Reshaping a minibinder against a bacterial dehydratase

The target was 3-hydroxylacyl-ACP dehydratase from the Telluria group: MAMHDAAPYLPHGGAMRLIDRVADDGSAYATIRADNPFLLPAGLPAWVGLEYMAQGVAAAHNLRARRAGASRPGVITSFKALRCQREWLDPALGLTVSSELLHADGGHAVSACRLWQGGQEVASVTLYTKEHDAGGQA

The starting design was this 67-residue minibinder: MDFRVRLVRRDNTNYAVIANEEGNQLAHPLYVDEDGEPPDVSYDGGEAERVDEDEVDLDALLARQRR

A model of the two together, with the target as the first chain:
């Protein structure tokens, strides 16, 4: 399973790019860096997992489409069933995003996303996304 | 931990504003057409409540996030 730097596949920069690597199978990986803009004295709130999962899906999609350097990634149109199985994420452990494509048609997609830490699922969400140029040349 | 998701519309963009009781917040943009229905957003606490733009300081949130 080949691993790729996620930066070419995401428009986010600096501390706001939360995902470090993306694999050919669509999995994404992150460390929780000290400059994470959502860190609090008590730790990283688990609901920030939504942003990790959103970036992971975007990076995986762009890798599959071979769109490195894209300036306009897809957009989220909605999300459902955001769940956090715990209150805080442990900053000392890495994060993994996995996703399963449930539906894709005409530049729209629905993905079941899960966030993992230490082998345990810590958050999940169903993401509804749309490509910026629906039906374009991906 | 309890968190709330509220939906706020500014112009043609909706934002899911996710916050806890301690005041930390994240604003995540959701795309809809100008005349489209607001996005359907849900989480463990139920469906997101729609609030007026003046209940959330979007400019401060977005500037802090440096999108």
């Amino acid at each position: 399973m080949a691993m790729h730097d996620a930066a070419p596949y995401l428009p986010h920069g600096g501390a706001m790019r939360l995902i470090d690597r993306v694999a050919d199978d669509g999995s994404a990986y992150a460390t929780i860096r000290a400059d994470n803009p959502f860190l609090l004295p008590a730790g990283l709130p688990a609901w920030v997992g939504l942003e990790y999962m959103a970036q992971g899906v975007a990076a995986a999609h762009n890798l599959r489409a071979r769109r490195a350097g894209a300036s306009r990634p897809g957009v989220i149109t909605s999300f459902k069933a955001l769940r956090c199985q715990r209150e805080w994420l442990d900053p000392a452990l890495g994060l993994t995003v996995s996703s399963e494509l449930l539906h894709a048609d005409g530049g729209h997609a629905v993905s079941a996303c899960r966030l993992w830490q230490g082998g345990q699922e810590v958050a999940s969400v169903t993401l509804y996304t749309k490509e910026h140029d629906a039906g374009g040349q991906a | 931990m309890d968190f709330r998701v509220r939906l706020v519309r500014r112009d043609n963009t909706n934002y899911a504003v996710i916050a806890n009781e301690e005041g930390n917040q994240l604003a995540h943009p959701l795309y809809v057409d100008e005349d489209g229905e607001p996005p359907d957003v849900s989480y463990d606490g139920g469906e997101a409540e729609r609030v007026d733009e003046d209940e959330v300081d979007l400019d401060a949130l977005l500037a802090r996030q440096r999108r």

Every structure and binding outcome here was computed from modelled complexes, not measured.

The site combined an exposed strand edge, running from the target's Val75 to Cys84, with a neighbouring helix bearing Trp47 and Glu51. The binder's Tyr31, Ser42 and Asp44 made backbone hydrogen bonds along that edge, while its Phe3, Ile18 and Leu26 gathered around the target's Trp47. Each variant was made from the best design so far, the incumbent, and compared with it.

L26E+L30Y was predicted to bind more weakly. In the binder's third strand, Leu26 had rested against the target's Phe38 and Trp47, and Leu30 against Ile76 and Thr77. The variant had no reliable pose, so its contacts are unknown. A carboxylate among aromatic rings could be costly, as could a bulky tyrosine beside the target's strand.

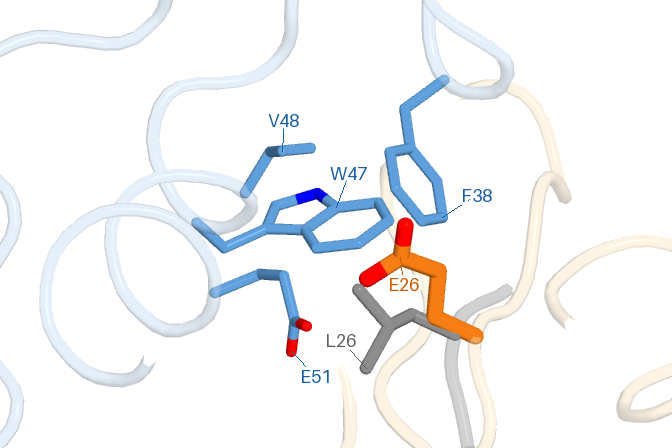
L26E, laid onto the earlier design's pose near the target's Phe38, Trp47, Val48 and Glu51, with the old side chain gray, the new one orange and target residues blue. Only one of the repeated predictions is pictured each time, with dashes for its possible hydrogen bonds; only those that persist from model to model count as bonds in the text.

With L26M+S42T, predicted binding improved. Met26 kept the leucine's contacts with the target's Phe38 and Trp47 and also reached Val48, Leu50 and Glu51. In a binder loop, Thr42 preserved the serine's hydrogen bonds to the backbone of the target's Phe79, Ala81 and Leu82. The longer, flexible methionine is a plausible source of the gain, though neither substitution was tested alone. Both were carried forward.

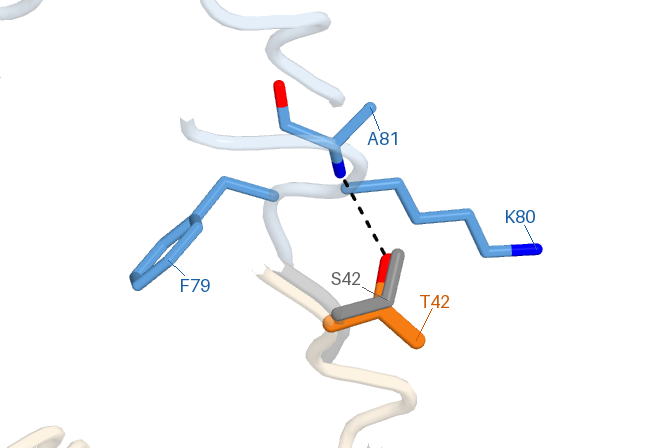
S42T beside the target's Phe79, Lys80 and Ala81.

F3Y+Y43K reduced predicted binding. Phe3, in the binder's first strand, had nestled among the target's Trp47, Leu82 and Cys84, and the loop residue Tyr43 also leaned on Leu82. The new complex could not be modelled with confidence. Adding a hydroxyl and a charge may have suited this greasy patch poorly.

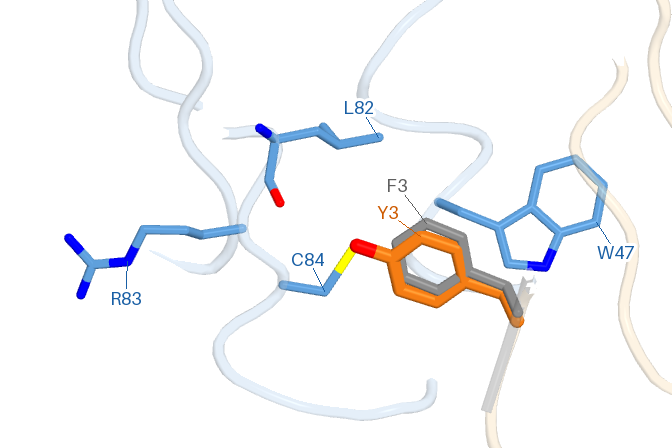
F3Y with the target's Trp47, Leu82, Arg83 and Cys84.

Y31N+V32T left predicted binding essentially unchanged, and the incumbent stayed. Asn31 gave up the tyrosine's contact with the target's Lys130 but retained Val75 and the backbone hydrogen bond to Ile76. Thr32 settled against the target's Thr77, which the valine had only grazed. The backbone pairing at position 31 seemed to matter more than the ring.

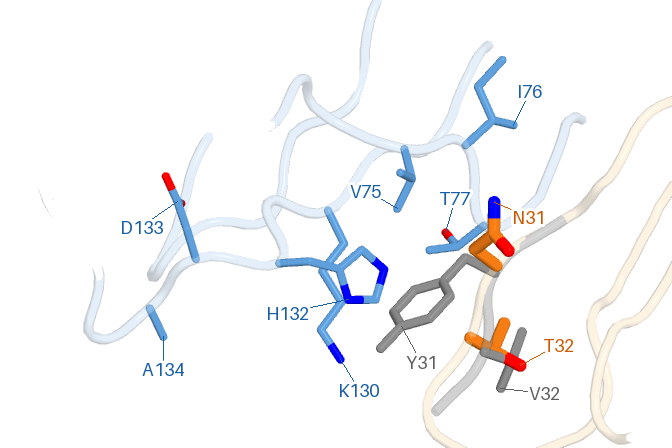
Y31N+V32T near the target's Val75, Ile76, Thr77 and Lys130.

H28G+T42W was predicted to bind much more weakly and yielded no dependable pose. His28, in the binder's third strand, had hydrogen-bonded to the target's Glu51 and touched Ile76, which glycine has no side chain to do. Tryptophan at position 42 may also have crowded the close backbone pairing with the target's strand. Either could account for the loss.

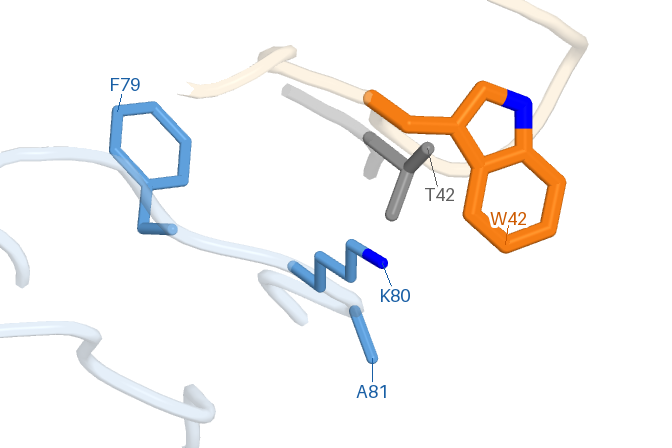
T42W, laid onto the earlier design's pose beside the target's Phe79, Lys80 and Ala81.

Q25R made no appreciable difference to predicted binding and was not kept. Like the glutamine before it, this third-strand arginine only brushed the target's Phe38 and Trp47. The binder's Ile18 and Asn24 slipped from contacts with the target's Leu50 and Phe38, respectively, at no evident cost.

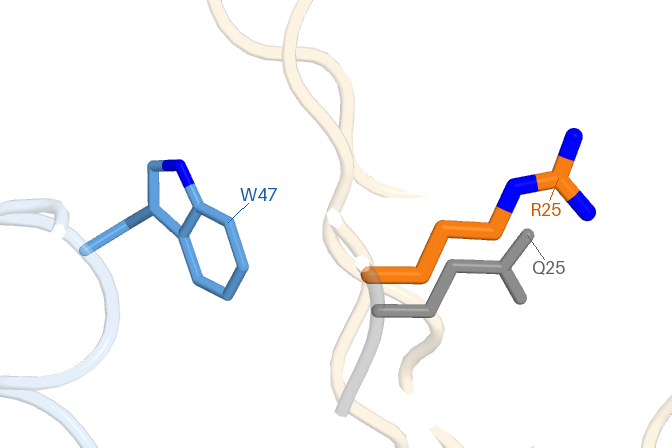
Q25R near the target's Trp47.

Predicted binding fell sharply with M1R+Y43N. The binder's Met1 had lain against the target's Glu87 and hydrogen-bonded to it through its backbone, while Tyr43 covered Leu82. Arginine might seem a natural partner for glutamate, but no trustworthy pose emerged. This was another loss involving a polar replacement for Tyr43, although the change at position 1 could have contributed.

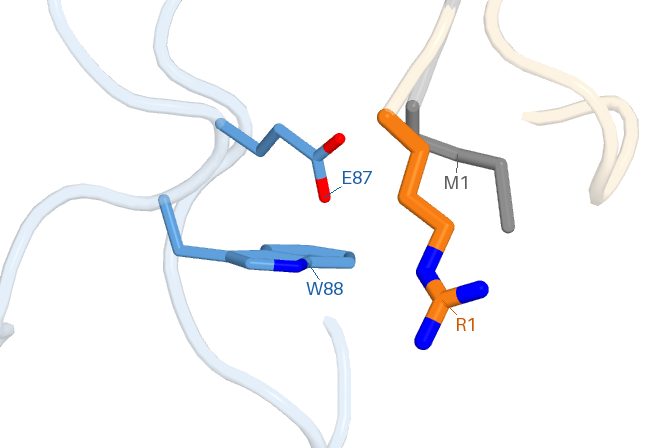
M1R beside the target's Glu87 and Trp88.

H28R was predicted to bind much more tightly and became the incumbent. Where histidine had offered the target's Glu51 a hydrogen bond, arginine formed a salt bridge. It left Ile76, lay against Leu50 and hydrogen-bonded to the backbone of the target's terminal Ala138, while the binder's Leu30 gained contact with Ser78. Arginine probably suited this spot because its long stem could cover a nonpolar neighbour while delivering positive charge to the glutamate.

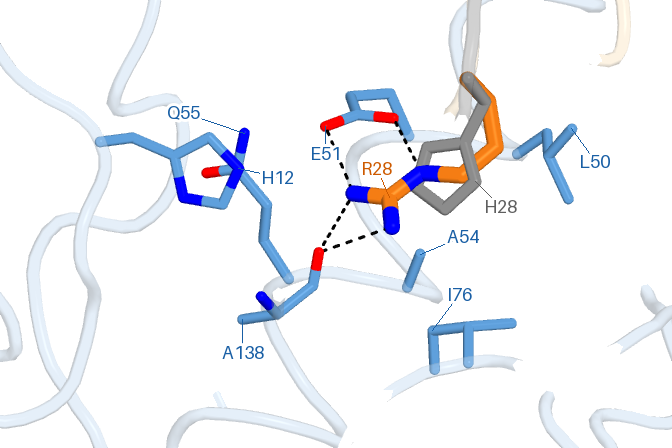
H28R among the target's Leu50, Glu51, Ile76 and Ala138.

L30V+D40Q greatly reduced predicted binding. Leu30 had spanned the target's Ile76 through Phe79, whereas the shorter valine reached only Ser78 and Phe79. In the binder's loop, Gln40 lost the backbone hydrogen bond that Asp40 had made to Ser78. The binder's Tyr31 also switched its backbone pairing from the target's Ile76 to Thr77, and its Asp33 lost a salt bridge to Lys130. Together these changes suggest that the strands had slipped out of register.

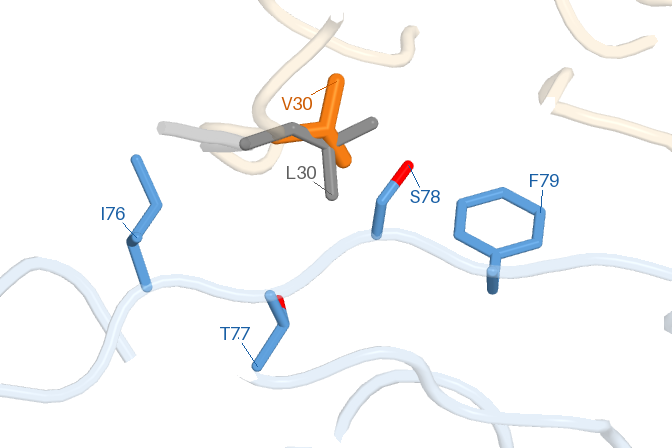
L30V along the target's Ile76, Thr77, Ser78 and Phe79.

R28N was predicted to bind far more weakly. Asparagine still hydrogen-bonded to the target's Glu51, but the salt bridge, the Leu50 contact and the bond to Ala138 disappeared. A short, neutral hydrogen-bond donor was apparently a poor stand-in for arginine's reach and charge.

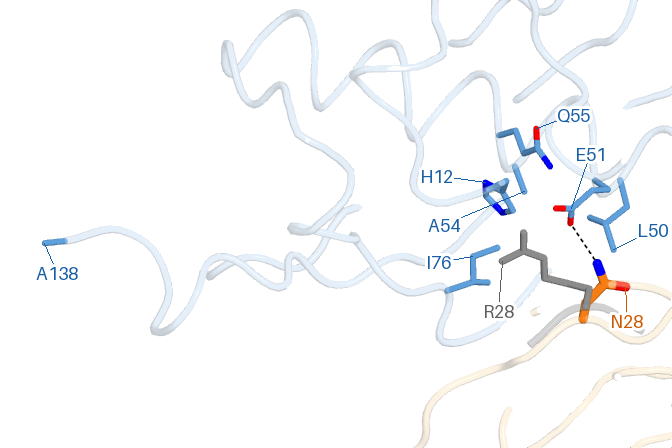
R28N with the target's Leu50, Glu51 and Ala138.

For Q25L+L30I, predicted binding was reduced. Leu25 made firmer contact with the target's Trp47, but Ile30 held only Thr77 and Phe79, releasing Ile76 and Ser78. The binder's Ile18 and Asn24 also lost packing. Like valine, isoleucine branches close to the backbone and may fit here less well than leucine, though both came with a second substitution.

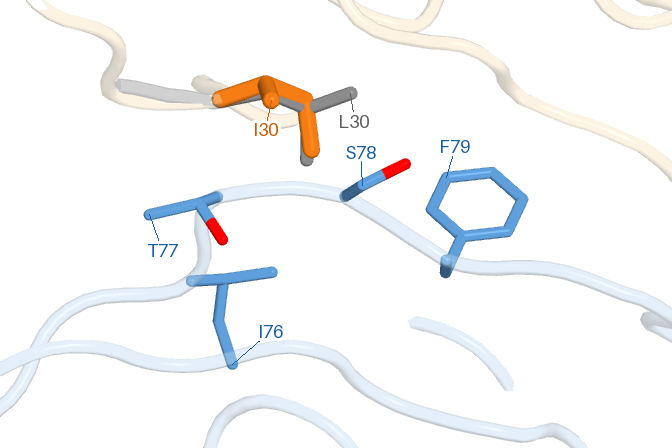
L30I beside the target's Ile76, Thr77, Ser78 and Phe79.

D44E gave about the same predicted binding and was set aside. The longer loop residue kept its backbone pairing with the target's Leu82, but exchanged packing and a salt bridge with Arg83 for a hydrogen bond to the backbone of Cys84. The trade appeared to be even.

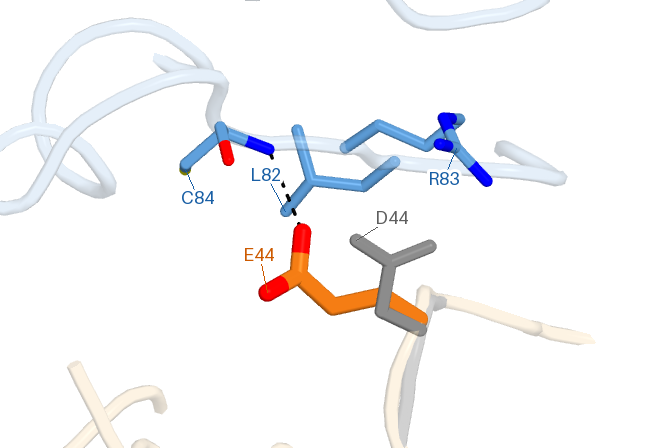
D44E next to the target's Leu82, Arg83 and Cys84.

M1A+F3V was predicted to bind more weakly. Ala1 still touched the target's Glu87 but fell short of Trp88, which the methionine had reached in the incumbent. Val3 retained Trp47 while losing Leu82 and Cys84. Both side chains had shrunk, probably leaving this hydrophobic corner underfilled.

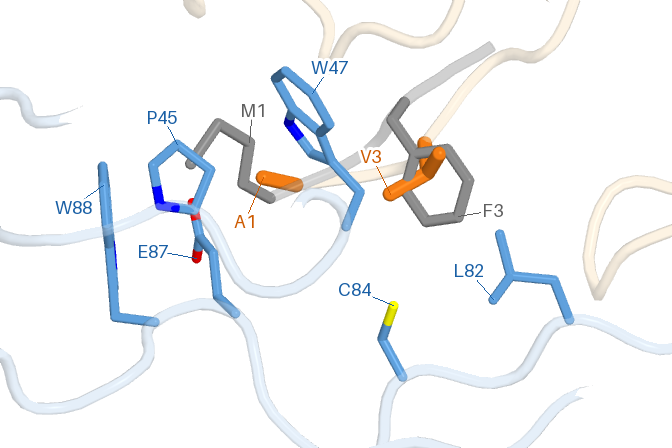
M1A+F3V among the target's Trp47, Leu82, Cys84, Glu87 and Trp88.

Predicted binding held steady with Y31R, so the tyrosine remained. Arginine dropped the contacts with the target's Thr77 and Lys130, and instead packed against and hydrogen-bonded to His132. As with asparagine, the Val75 contact and the backbone bond to Ile76 survived, which may explain why such different side chains were tolerated.

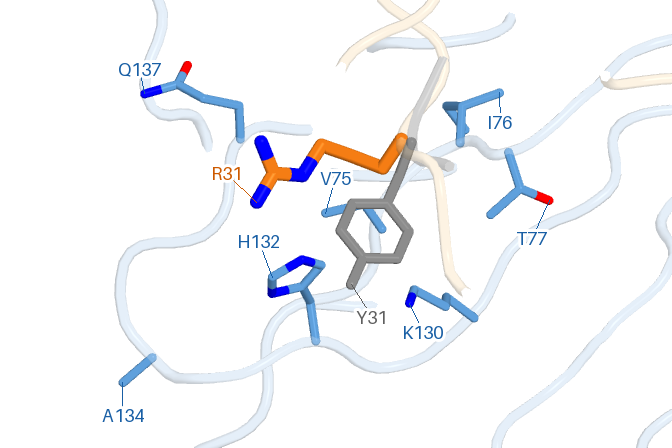
Y31R near the target's Val75, Ile76, Lys130 and His132.

I18L+R28H brought a large drop in predicted binding. Leu18, in the binder's second strand, touched the target's Trp47 and Leu50 just as isoleucine had. His28 returned to its old hydrogen bond with Glu51 and contact with Ile76, forfeiting the salt bridge. Given the earlier gain from H28R alone, the reversal probably explains most of the loss.

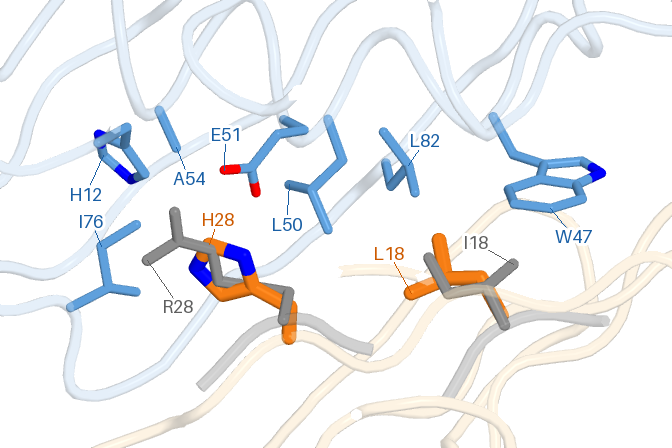
I18L+R28H with the target's Trp47, Leu50, Glu51 and Ile76.

R28F+Y43F was predicted to bind more weakly. Phe28 spread across the target's Leu50, Ala54, Ile76 and Phe79 but could not pair with Glu51, while Phe43 maintained the tyrosine's contact with Leu82. The loss was milder than with asparagine or histidine at position 28, hinting that nonpolar packing partly made up for the missing charge.

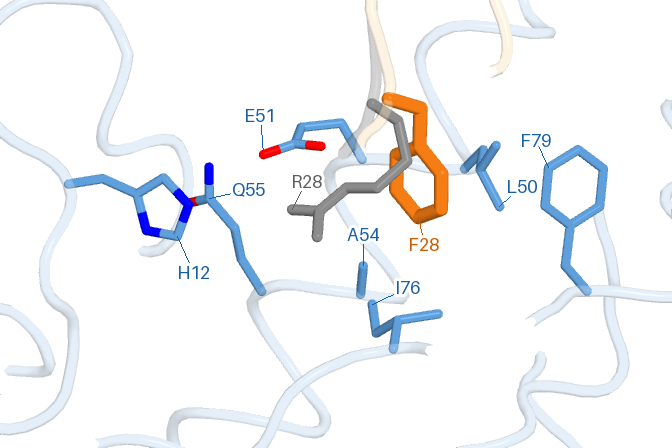
R28F among the target's Leu50, Glu51, Ala54, Ile76 and Phe79.

N20D+D44E was predicted to bind more tightly, and both substitutions joined the incumbent. In the binder's second strand, Asp20 packed against the target's Trp47, which the asparagine had scarcely touched. Glu44 again swapped the Arg83 salt bridge for a hydrogen bond to the Cys84 backbone, this time staying in contact with Arg83. Since D44E alone had been neutral, the gain likely came from N20D or the combination. The contacts do not make clear why a negative charge would help at position 20.

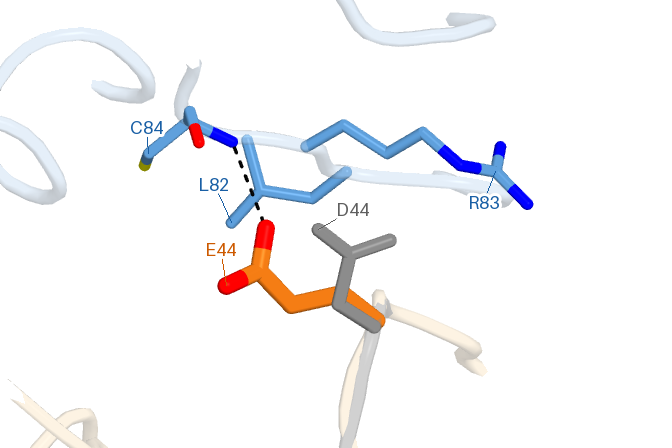
D44E beside the target's Leu82, Arg83 and Cys84.

E22R+R50Y left predicted binding about where it was, and neither substitution was adopted. Both lay in binder loops that had no lasting contact with the target at these positions. Arg22 reached the target's Trp88, while Tyr50 stayed clear of the interface. The binder's Asp20 gained a hydrogen bond to Trp47, but its Arg28 lost contact with the target's Leu50, so gains and losses may have cancelled.

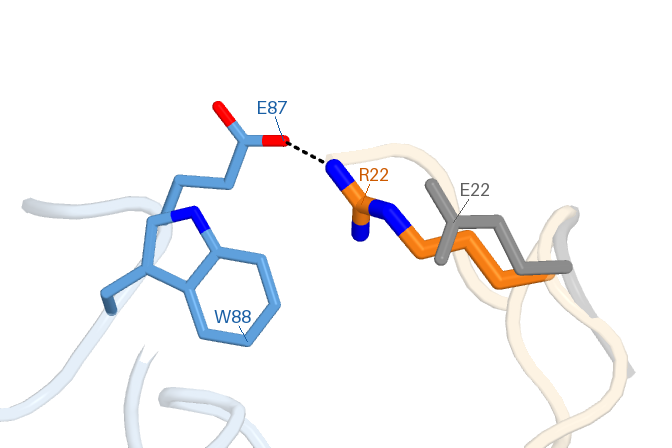
E22R near the target's Glu87 and Trp88.

The best design overall carried N20D+L26M+H28R+S42T+D44E. It had a confidently modelled interface and was predicted to bind much more tightly than the starting design.

Its sequence was: MDFRVRLVRRDNTNYAVIADEEGNQMARPLYVDEDGEPPDVTYEGGEAERVDEDEVDLDALLARQRR

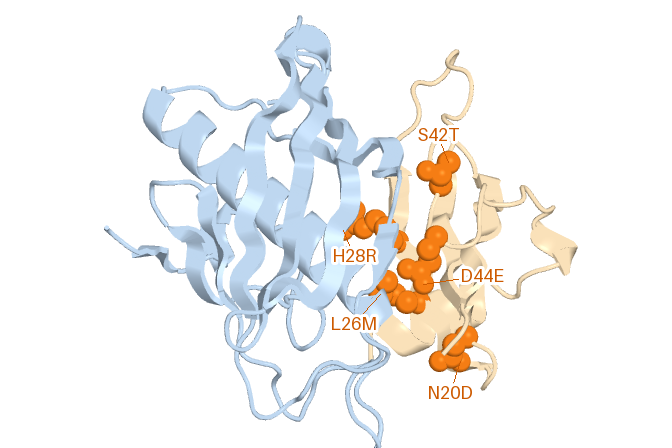
The final complex, with the target pale blue, the binder pale orange and the side chains that differ from the start shown as orange spheres.

For this target, the predictions favor a binder that pairs with the exposed strand and fills the surface beside it. The clearest preference was for arginine at binder position 28, bridging to the target's Glu51 while lying against Leu50. Histidine and asparagine there fared much worse, and a variant with phenylalanine also fell short.

Around the target's Trp47 and Leu82, the predictions favor substantial nonpolar side chains: Phe3, Ile18 and Met26 on the binder, with an aromatic ring at 43 and Met1 reaching toward the target's Trp88. Aspartate at binder position 20 accompanied a further gain at the rim. Along the target's strand, they favor Leu30 and intact backbone hydrogen bonds from binder positions 31, 40, 42 and 44. Position 31 accepted varied side chains, 42 was compatible with serine or threonine, and 44 with either acid.

The changes to avoid, judging mostly from paired substitutions, are shrinking or adding polarity to the hydrophobic contacts, replacing Leu30 with valine, isoleucine or tyrosine, putting a bulky residue at position 42, and anything that shifts the backbone pairing along the target's strand.